# Tuning a minibinder against a DUF4258 domain-containing protein

Our target was a DUF4258 domain-containing protein from Thermaceae.

Target sequence: MKKLRRLEDLLPHLKEGRYRLGPHVAKHMLQEGFTELDVLKALEWGRELAIYPEDGRMLVLGYMVFPPRLRLPLHVVLDYTPPRRVDIVTAFIPKEPHRVYSRSRLAALLRFDGALEEVRWSLKEARARYALD

Starting binder: MKKIRLIGWILIKREAQRKGDKKFAKKADKKIEASKAADPELKELYEAIMKANMSDEDLEELRAKEVEKVLSQ

Folding the sequences together gives this model.
């Protein structure tokens, strides 16, 4: 069993650049045209839709915010097993903002989403890019 | 949606370039070039963005205006 964590426990890591973007996120950014900053903003005020303790993952609903009041939904899957960072496994624009996936459905979604893009972001590079204090 | 994505890809390319991530920048550029090739309106938008030397902040504002147009339809 993985150590259970909640989104608010992860936000300090995200704000301080202690995160990695997985290849699925990079793929969706290229397919859908949202940015890494869009993902980080969505997580900052995001809401846990589901937690998968056995895998150490969570599904977050957040919104890409366009001033002053426009926003588009984003589903973000986090891996919180690293003790001092957050791995952002995937992010995408959902058709149904509040849809929750079973554990097996989520695993299948991640497999089929898995055209491997070797985009690896060091924590240093992430921190340098985002002064999100 | 096509204009929103184009602006997003420009922002993605710029960030990748700043990080020195040449592979990711090239992938974003491929999306930009395909978009321009497929749609003259998108080519015009791209050229206007470059001619105006729009900053990332300008592009975020432009993208928000395009989102507003889509949502008001």
């Amino acid at each position: 069993m993985k150590k259970l964590r909640r989104l608010e426990d992860l936000l300090p890591h995200l704000k301080e650049g202690r995160y990695r973007l997985g290849p699925h996120v990079a793929k969706h950014m290229l397919q859908e045209g949202f940015t890494e900053l869009d993902v980080l903003k969505a997580l900052e005020w995001g809401r846990e839709l589901a937690i998968y303790p056995e895998d150490g993952r969570m599904l977050v609903l957040g919104y890409m915010v366009f001033p002053p009041r426009l926003r588009l939904p984003l589903h973000v899957v986090l891996d919180y097993t690293p003790p001092r960072r957050v791995d952002i496994v995937t992010a995408f624009i959902p058709k149904e903002p509040h849809r929750v996936y079973s554990r097996s459905r989520l695993a299948a979604l991640l497999r089929f989403d898995g055209a491997l893009e070797e985009v690896r972001w060091s924590l240093k590079e992430a921190r340098a890019r985002y002064a999100l204090d | 949606m096509k204009k929103i994505r184009l602006i997003g890809w420009i922002l993605i390319k710029r960030e990748a370039q700043r990080k020195g991530d040449k592979k990711f920048a090239k992938k974003a550029d491929k999306k930009i070039e395909a978009s321009k090739a497929a749609d003259p309106e998108l080519k015009e938008l791209y050229e206007a963005i470059m001619k105006a030397n729009m900053s990332d902040e300008d592009l975020e504002e432009l993208r928000a205006k395009e989102v507003e147009k889509v949502l008001s339809q």

All structures and binding outcomes here were computed, and none was measured in an experiment.

## The target's F66 and T35 patches

We began with A64G, in the binder's fourth helix, and predicted binding was stronger than for the starting design. The alanine had rested against target F66, whereas glycine only grazed F66, P67 and L70. Over in helix 1, binder I12 picked up target F34, and binder E15 reached T35 and the backbone of E36. Perhaps removing a methyl group let the whole binder settle differently. This became the parent, the design on which further mutations were made.

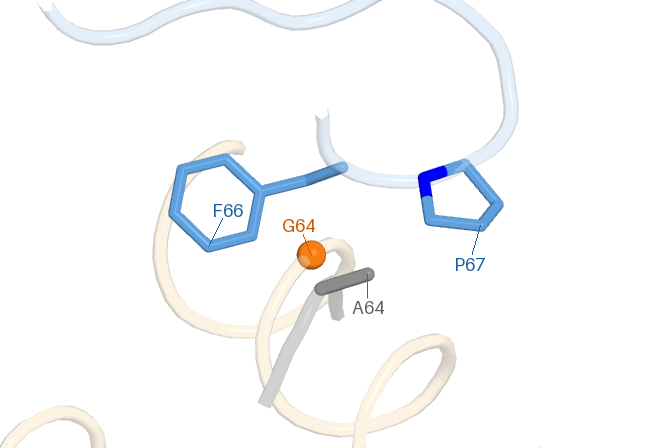
A64G beside target F66 and P67, with the old side chain in gray, the new one in orange and target residues in blue. Dashes in these pictures mark polar contacts in a single prediction; the text goes by what most predictions agree on, which may be fewer bonds.

Next came I12K, in helix 1, which according to the model probably impaired recognition severely. Isoleucine had nestled against target M29, G33, F34 and T35, where a helix gives way to a loop. With lysine, the binder could not be placed reliably. A likely reason was the cost of burying a charge in a snug site.

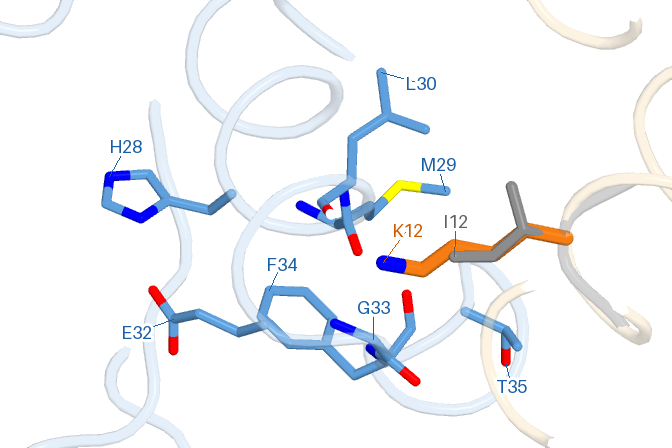
I12K, overlaid on the parent's pose, near target M29, G33, F34 and T35.

For A28P+G64M, the computed verdict on binding was much worse. The proline, in helix 2, pressed on target L30 and the methionine on target P67, while binder F24 lost target M29. Proline tends to disrupt helices, and methionine put bulk back at position 64, so either could have been responsible.

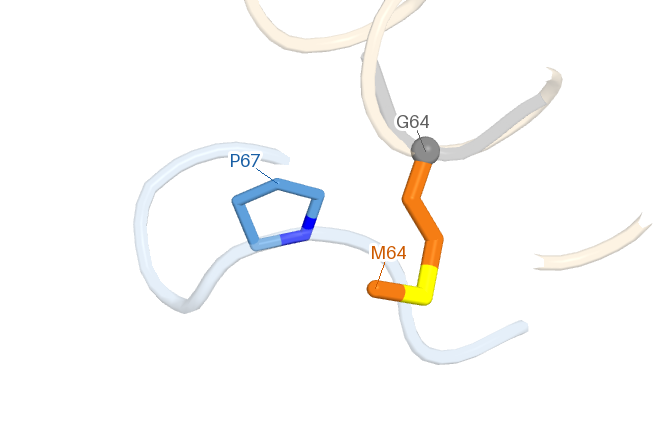
G64M beside target P67, with the parent overlaid on the new pose.

With K27E+V67L, binding was expected to be stronger than the parent's. Binder position 27, in helix 2, stayed against target L30 despite its reversed charge. In helix 4, leucine kept valine's contacts with target F66 and L70 and also reached L72. Fuller coverage of these hydrophobic strand residues was a plausible explanation, though neither mutation was tested alone. Both were carried forward.

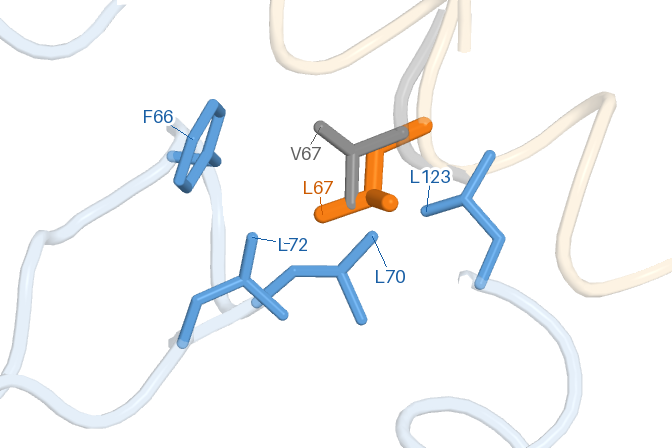
V67L among target F66, L70 and L72, with the parent overlaid on the new pose.

## The face of the binder's fourth helix

In the model, E60D probably left recognition intact. The parent's glutamate had formed a salt bridge with target K41, and the shorter aspartate only brushed K41, F66 and P67. That bridge apparently contributed little, as is common for ion pairs exposed to water. We kept the parent.

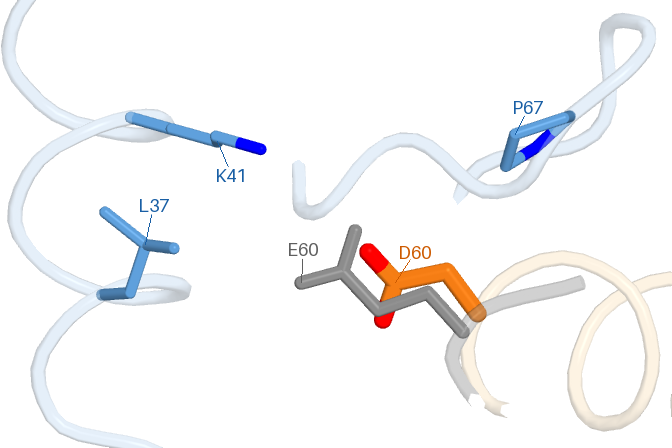
E60D near target L37, K41 and P67.

The predicted verdict on R63L+L67N was a steep decline in binding. Binder R63 had paired with target D38 and leaned on F66, while binder L67 had covered the hydrophobic strand patch. The variant gave no dependable pose. It had removed a charge from beside an acid and put a polar amide against a greasy surface, and we could not separate those costs.

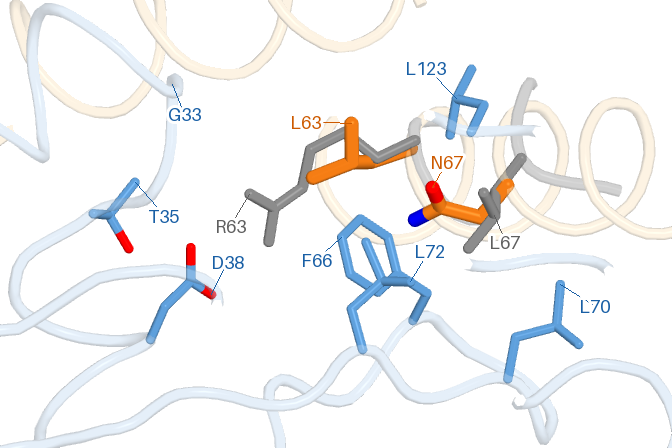
R63L+L67N, overlaid on the parent's pose, with target D38, F66, L70 and L72.

For the G64I design, expected binding was far weaker than the parent's. Glycine had skimmed target F66, P67 and L70, but the larger isoleucine found no lasting contact. Binder E15 also lost its hydrogen bonds to the backbone of target E36 and L37. This suggested that a branched side chain here shifted the binder enough to disturb helix 1.

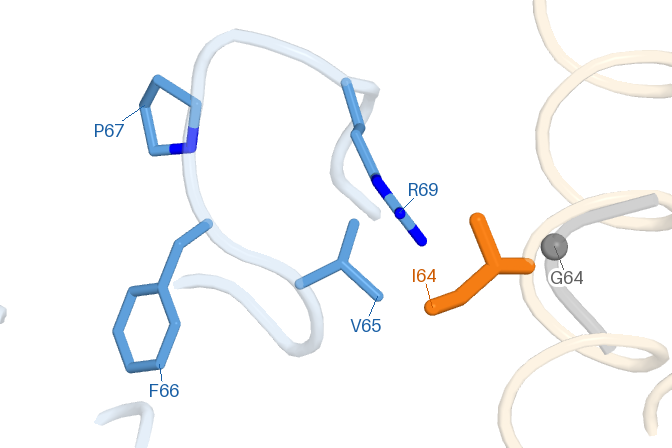
G64I near target V65, F66, P67 and R69.

## The target's L30 helix and the surface around L70

By the model's account, F24M+V70A probably impaired recognition. Binder F24, in helix 2, had lain across target A26, M29 and L30, and methionine held only A26 and L30. Binder position 70 exchanged a glancing touch on target R127 for one on L123, and binder L71 gained target A126. The missing ring was the natural suspect, but this pair alone could not establish that.

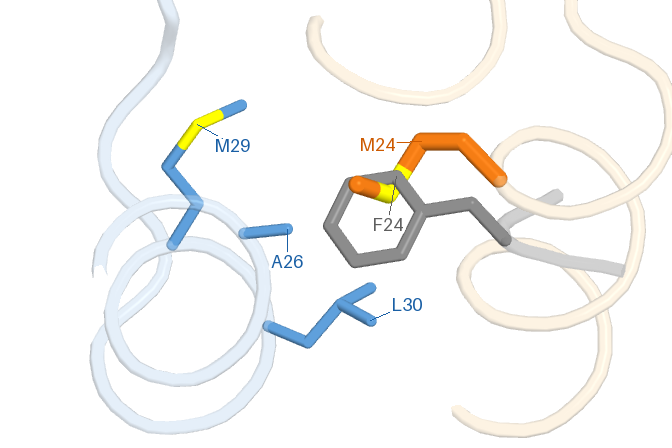
F24M against target A26, M29 and L30.

For F24W+L71V, the computed verdict was much poorer binding. Tryptophan retained target A26, M29 and L30, but the shorter valine in helix 4 let go of target L70. Binder E15 also lost its hold on target E36. Either the shortened side chain or an awkward fit of the larger ring might have done the damage.

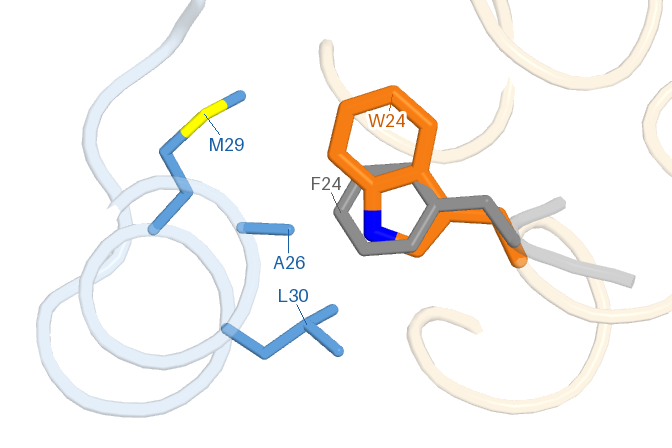
F24W against target A26, M29 and L30.

With L67Y+E68D, we had a prediction of far weaker binding than the parent's. Tyrosine met target F66, L70 and L72 just as leucine had, and binder position 68 still only grazed L70. Binder R63 even gained a hydrogen bond to the backbone of target G33. The contacts did not explain this drop.

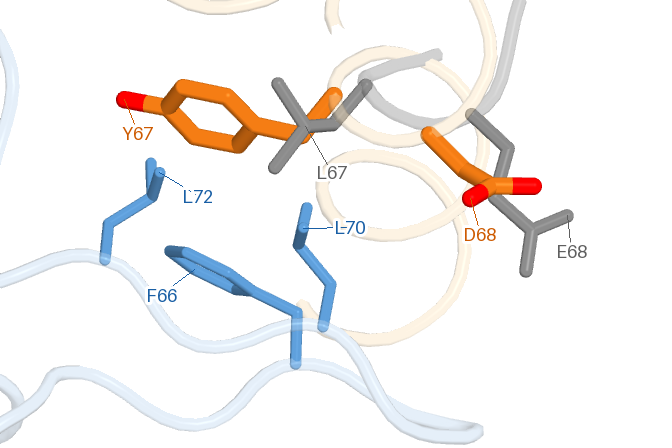
L67Y+E68D near target F66, L70 and L72, with the parent overlaid on the new pose.

The model indicated that M1Y+I12N probably harmed recognition greatly. At the binder's tip, methionine had hardly met the target, whereas tyrosine reached W121 and the backbone of E32. Asparagine hydrogen-bonded to the backbone of target F34 and kept T35, but gave up isoleucine's packing against M29, G33 and F34. Binder E15 lost its backbone hydrogen bonds too. Taken with I12K, this pointed to a need for nonpolar bulk at position 12, although M1Y may have contributed.

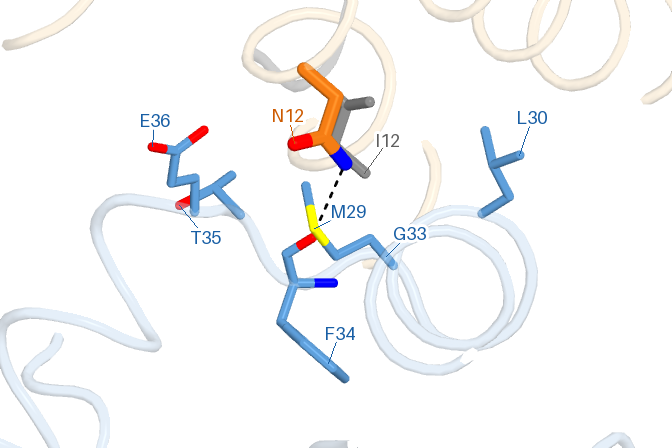
I12N beside target M29, G33, F34 and T35.

Then came F24M on its own, and the predicted verdict was sharply worsened binding. Once again target A26 and L30 stayed in contact while M29 dropped away, and a new hydrogen bond from binder E15 to target T35 did not compensate. A flat, rigid ring seemed to cover this helix better than a flexible chain. The earlier pair had suffered less, so V70A may have softened the loss there.

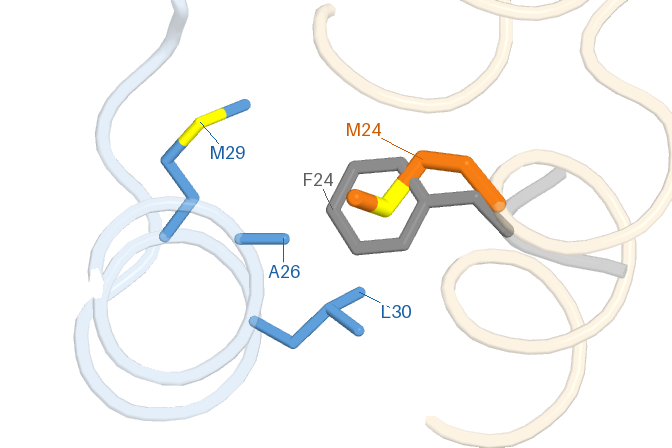
F24M as a single mutation, with target A26, M29 and L30.

For G64A, which restored the starting residue, binding was expected to be weaker than the parent's. Alanine again sat against target F66, where glycine had made only light contact, but binder L67 no longer reached target L72. Every design with a side chain at position 64 had now trailed its glycine counterpart, consistent with helix 4 needing room to approach.

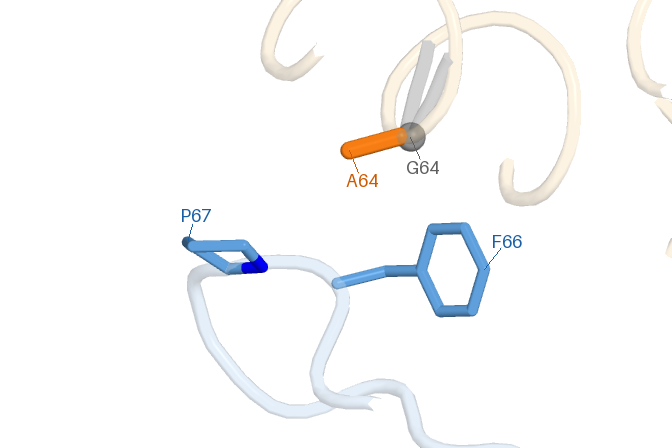
G64A beside target F66 and P67.

According to the model, L71I probably weakened recognition. Both isomers rested on target L70, and binder E15 gained a hydrogen bond to target T35, so the contacts offered no clear cause. Isoleucine branches closer to the backbone and is generally less comfortable in a helix, which may have mattered.

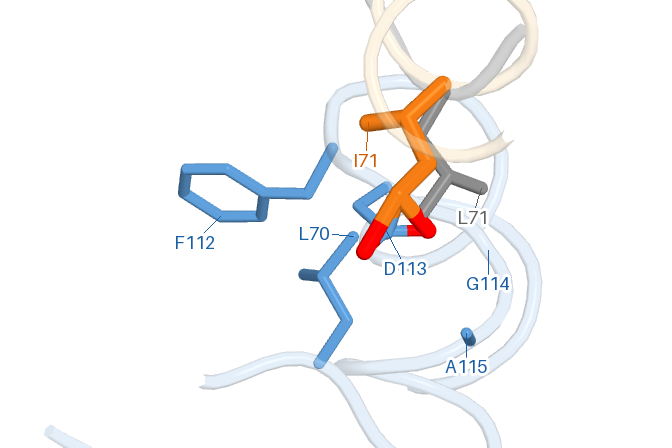
L71I near target L70 and F112 through A115, with the parent overlaid on the new pose.

## The target's stretch from L30 to D38

For I4V+W9L, both in helix 1, the computed verdict was improved binding. Binder position 4 remained at the fringe of target F66. Leucine kept tryptophan's packing against target L30 but could not make its hydrogen bond to that residue's backbone. Instead, binder R5 left target E32 and hydrogen-bonded to the backbones of L30 and Q31. The smaller residue at position 9 may have made room for the arginine, though the two mutations were not separated. Binder E27 lost target L30, and binder E60 lost its bridge to K41. This design became the parent.

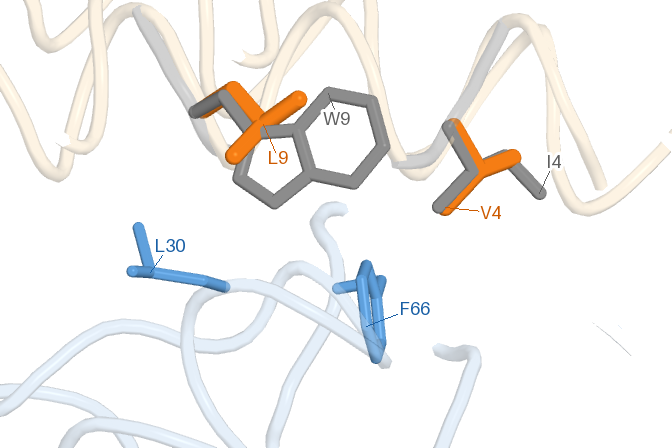
I4V+W9L with target L30 and F66, the previous parent overlaid on the new pose.

With A28Q+R63Q, expected binding fell far below the new parent's. Binder A28 had only brushed target L30, while R63 had supplied the salt bridge to D38 and contact with F66. No trustworthy placement emerged for the variant. Both designs lacking R63 had now ended this way, suggesting that its charge and reach mattered, although each carried a second mutation.

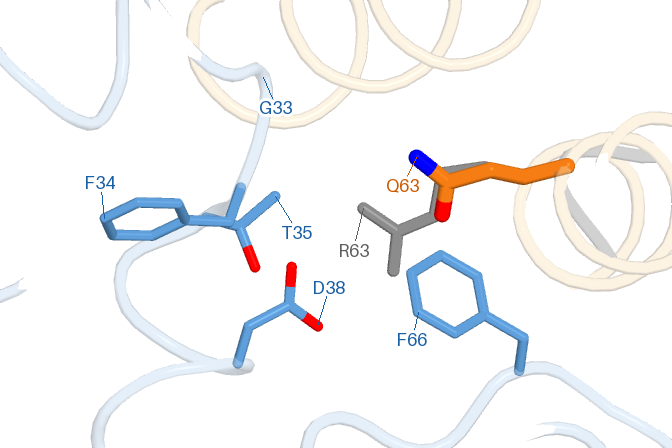
R63Q, overlaid on the parent's pose, near target G33, T35, D38 and F66.

As modelled, K19Y+A34R probably left recognition about where it was. In helix 1, tyrosine traded lysine's salt bridge with target E36 for packing against E36, R120 and R129. Binder position 34, in helix 2, had no persistent contact before or after. The broader packing may have offset the lost charge pair, and we retained the parent.

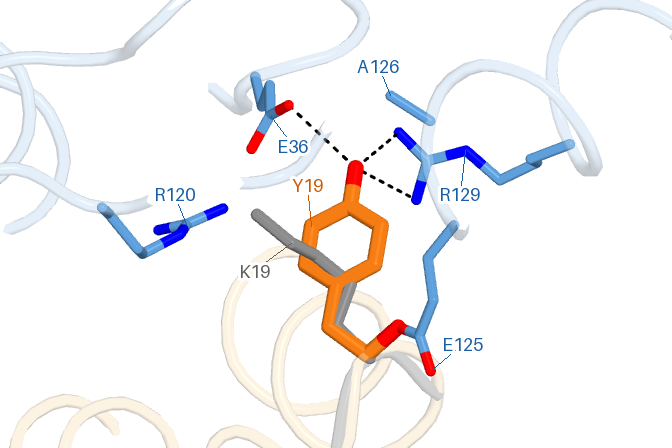
K19Y near target E36, R120 and R129, with the parent overlaid on the new pose.

## The whole interface

The best design overall carried I4V+W9L+K27E+A64G+V67L. Its interface was modelled with confidence, and its predicted binding was far better than that of the starting design.

Best binder: MKKVRLIGLILIKREAQRKGDKKFAKEADKKIEASKAADPELKELYEAIMKANMSDEDLEELRGKELEKVLSQ

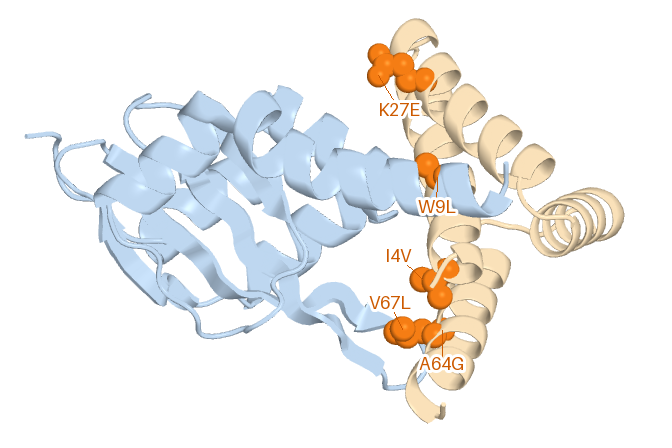
The final complex, with the target in pale blue, the binder in pale orange and side chains that differ from the start as orange spheres.

So what did this target want? The predictions favored well-fitted nonpolar side chains at three sites. Binder I12 sat against target M29 and the G33 to T35 loop. Binder F24 covered target A26, M29 and L30, with binder L9 also on L30. Binder L67 and L71 together covered the target's F66, L70 and L72 patch, and glycine at binder position 64 appeared to give them room.

Around those sites, the favored design paired binder R63 with target D38 and used binder R5 and E15 to hydrogen-bond to the target's backbone. The salt bridges from binder positions 19 and 60 looked replaceable.

The predictions argued against polar or charged residues at binder position 12, anything larger than glycine at 64, methionine at 24 and isoleucine at 71. Less directly, through paired mutations, they discouraged replacing R63 or putting asparagine or tyrosine at 67. An extra hydrogen bond did not rescue any design that had lost its close nonpolar fit.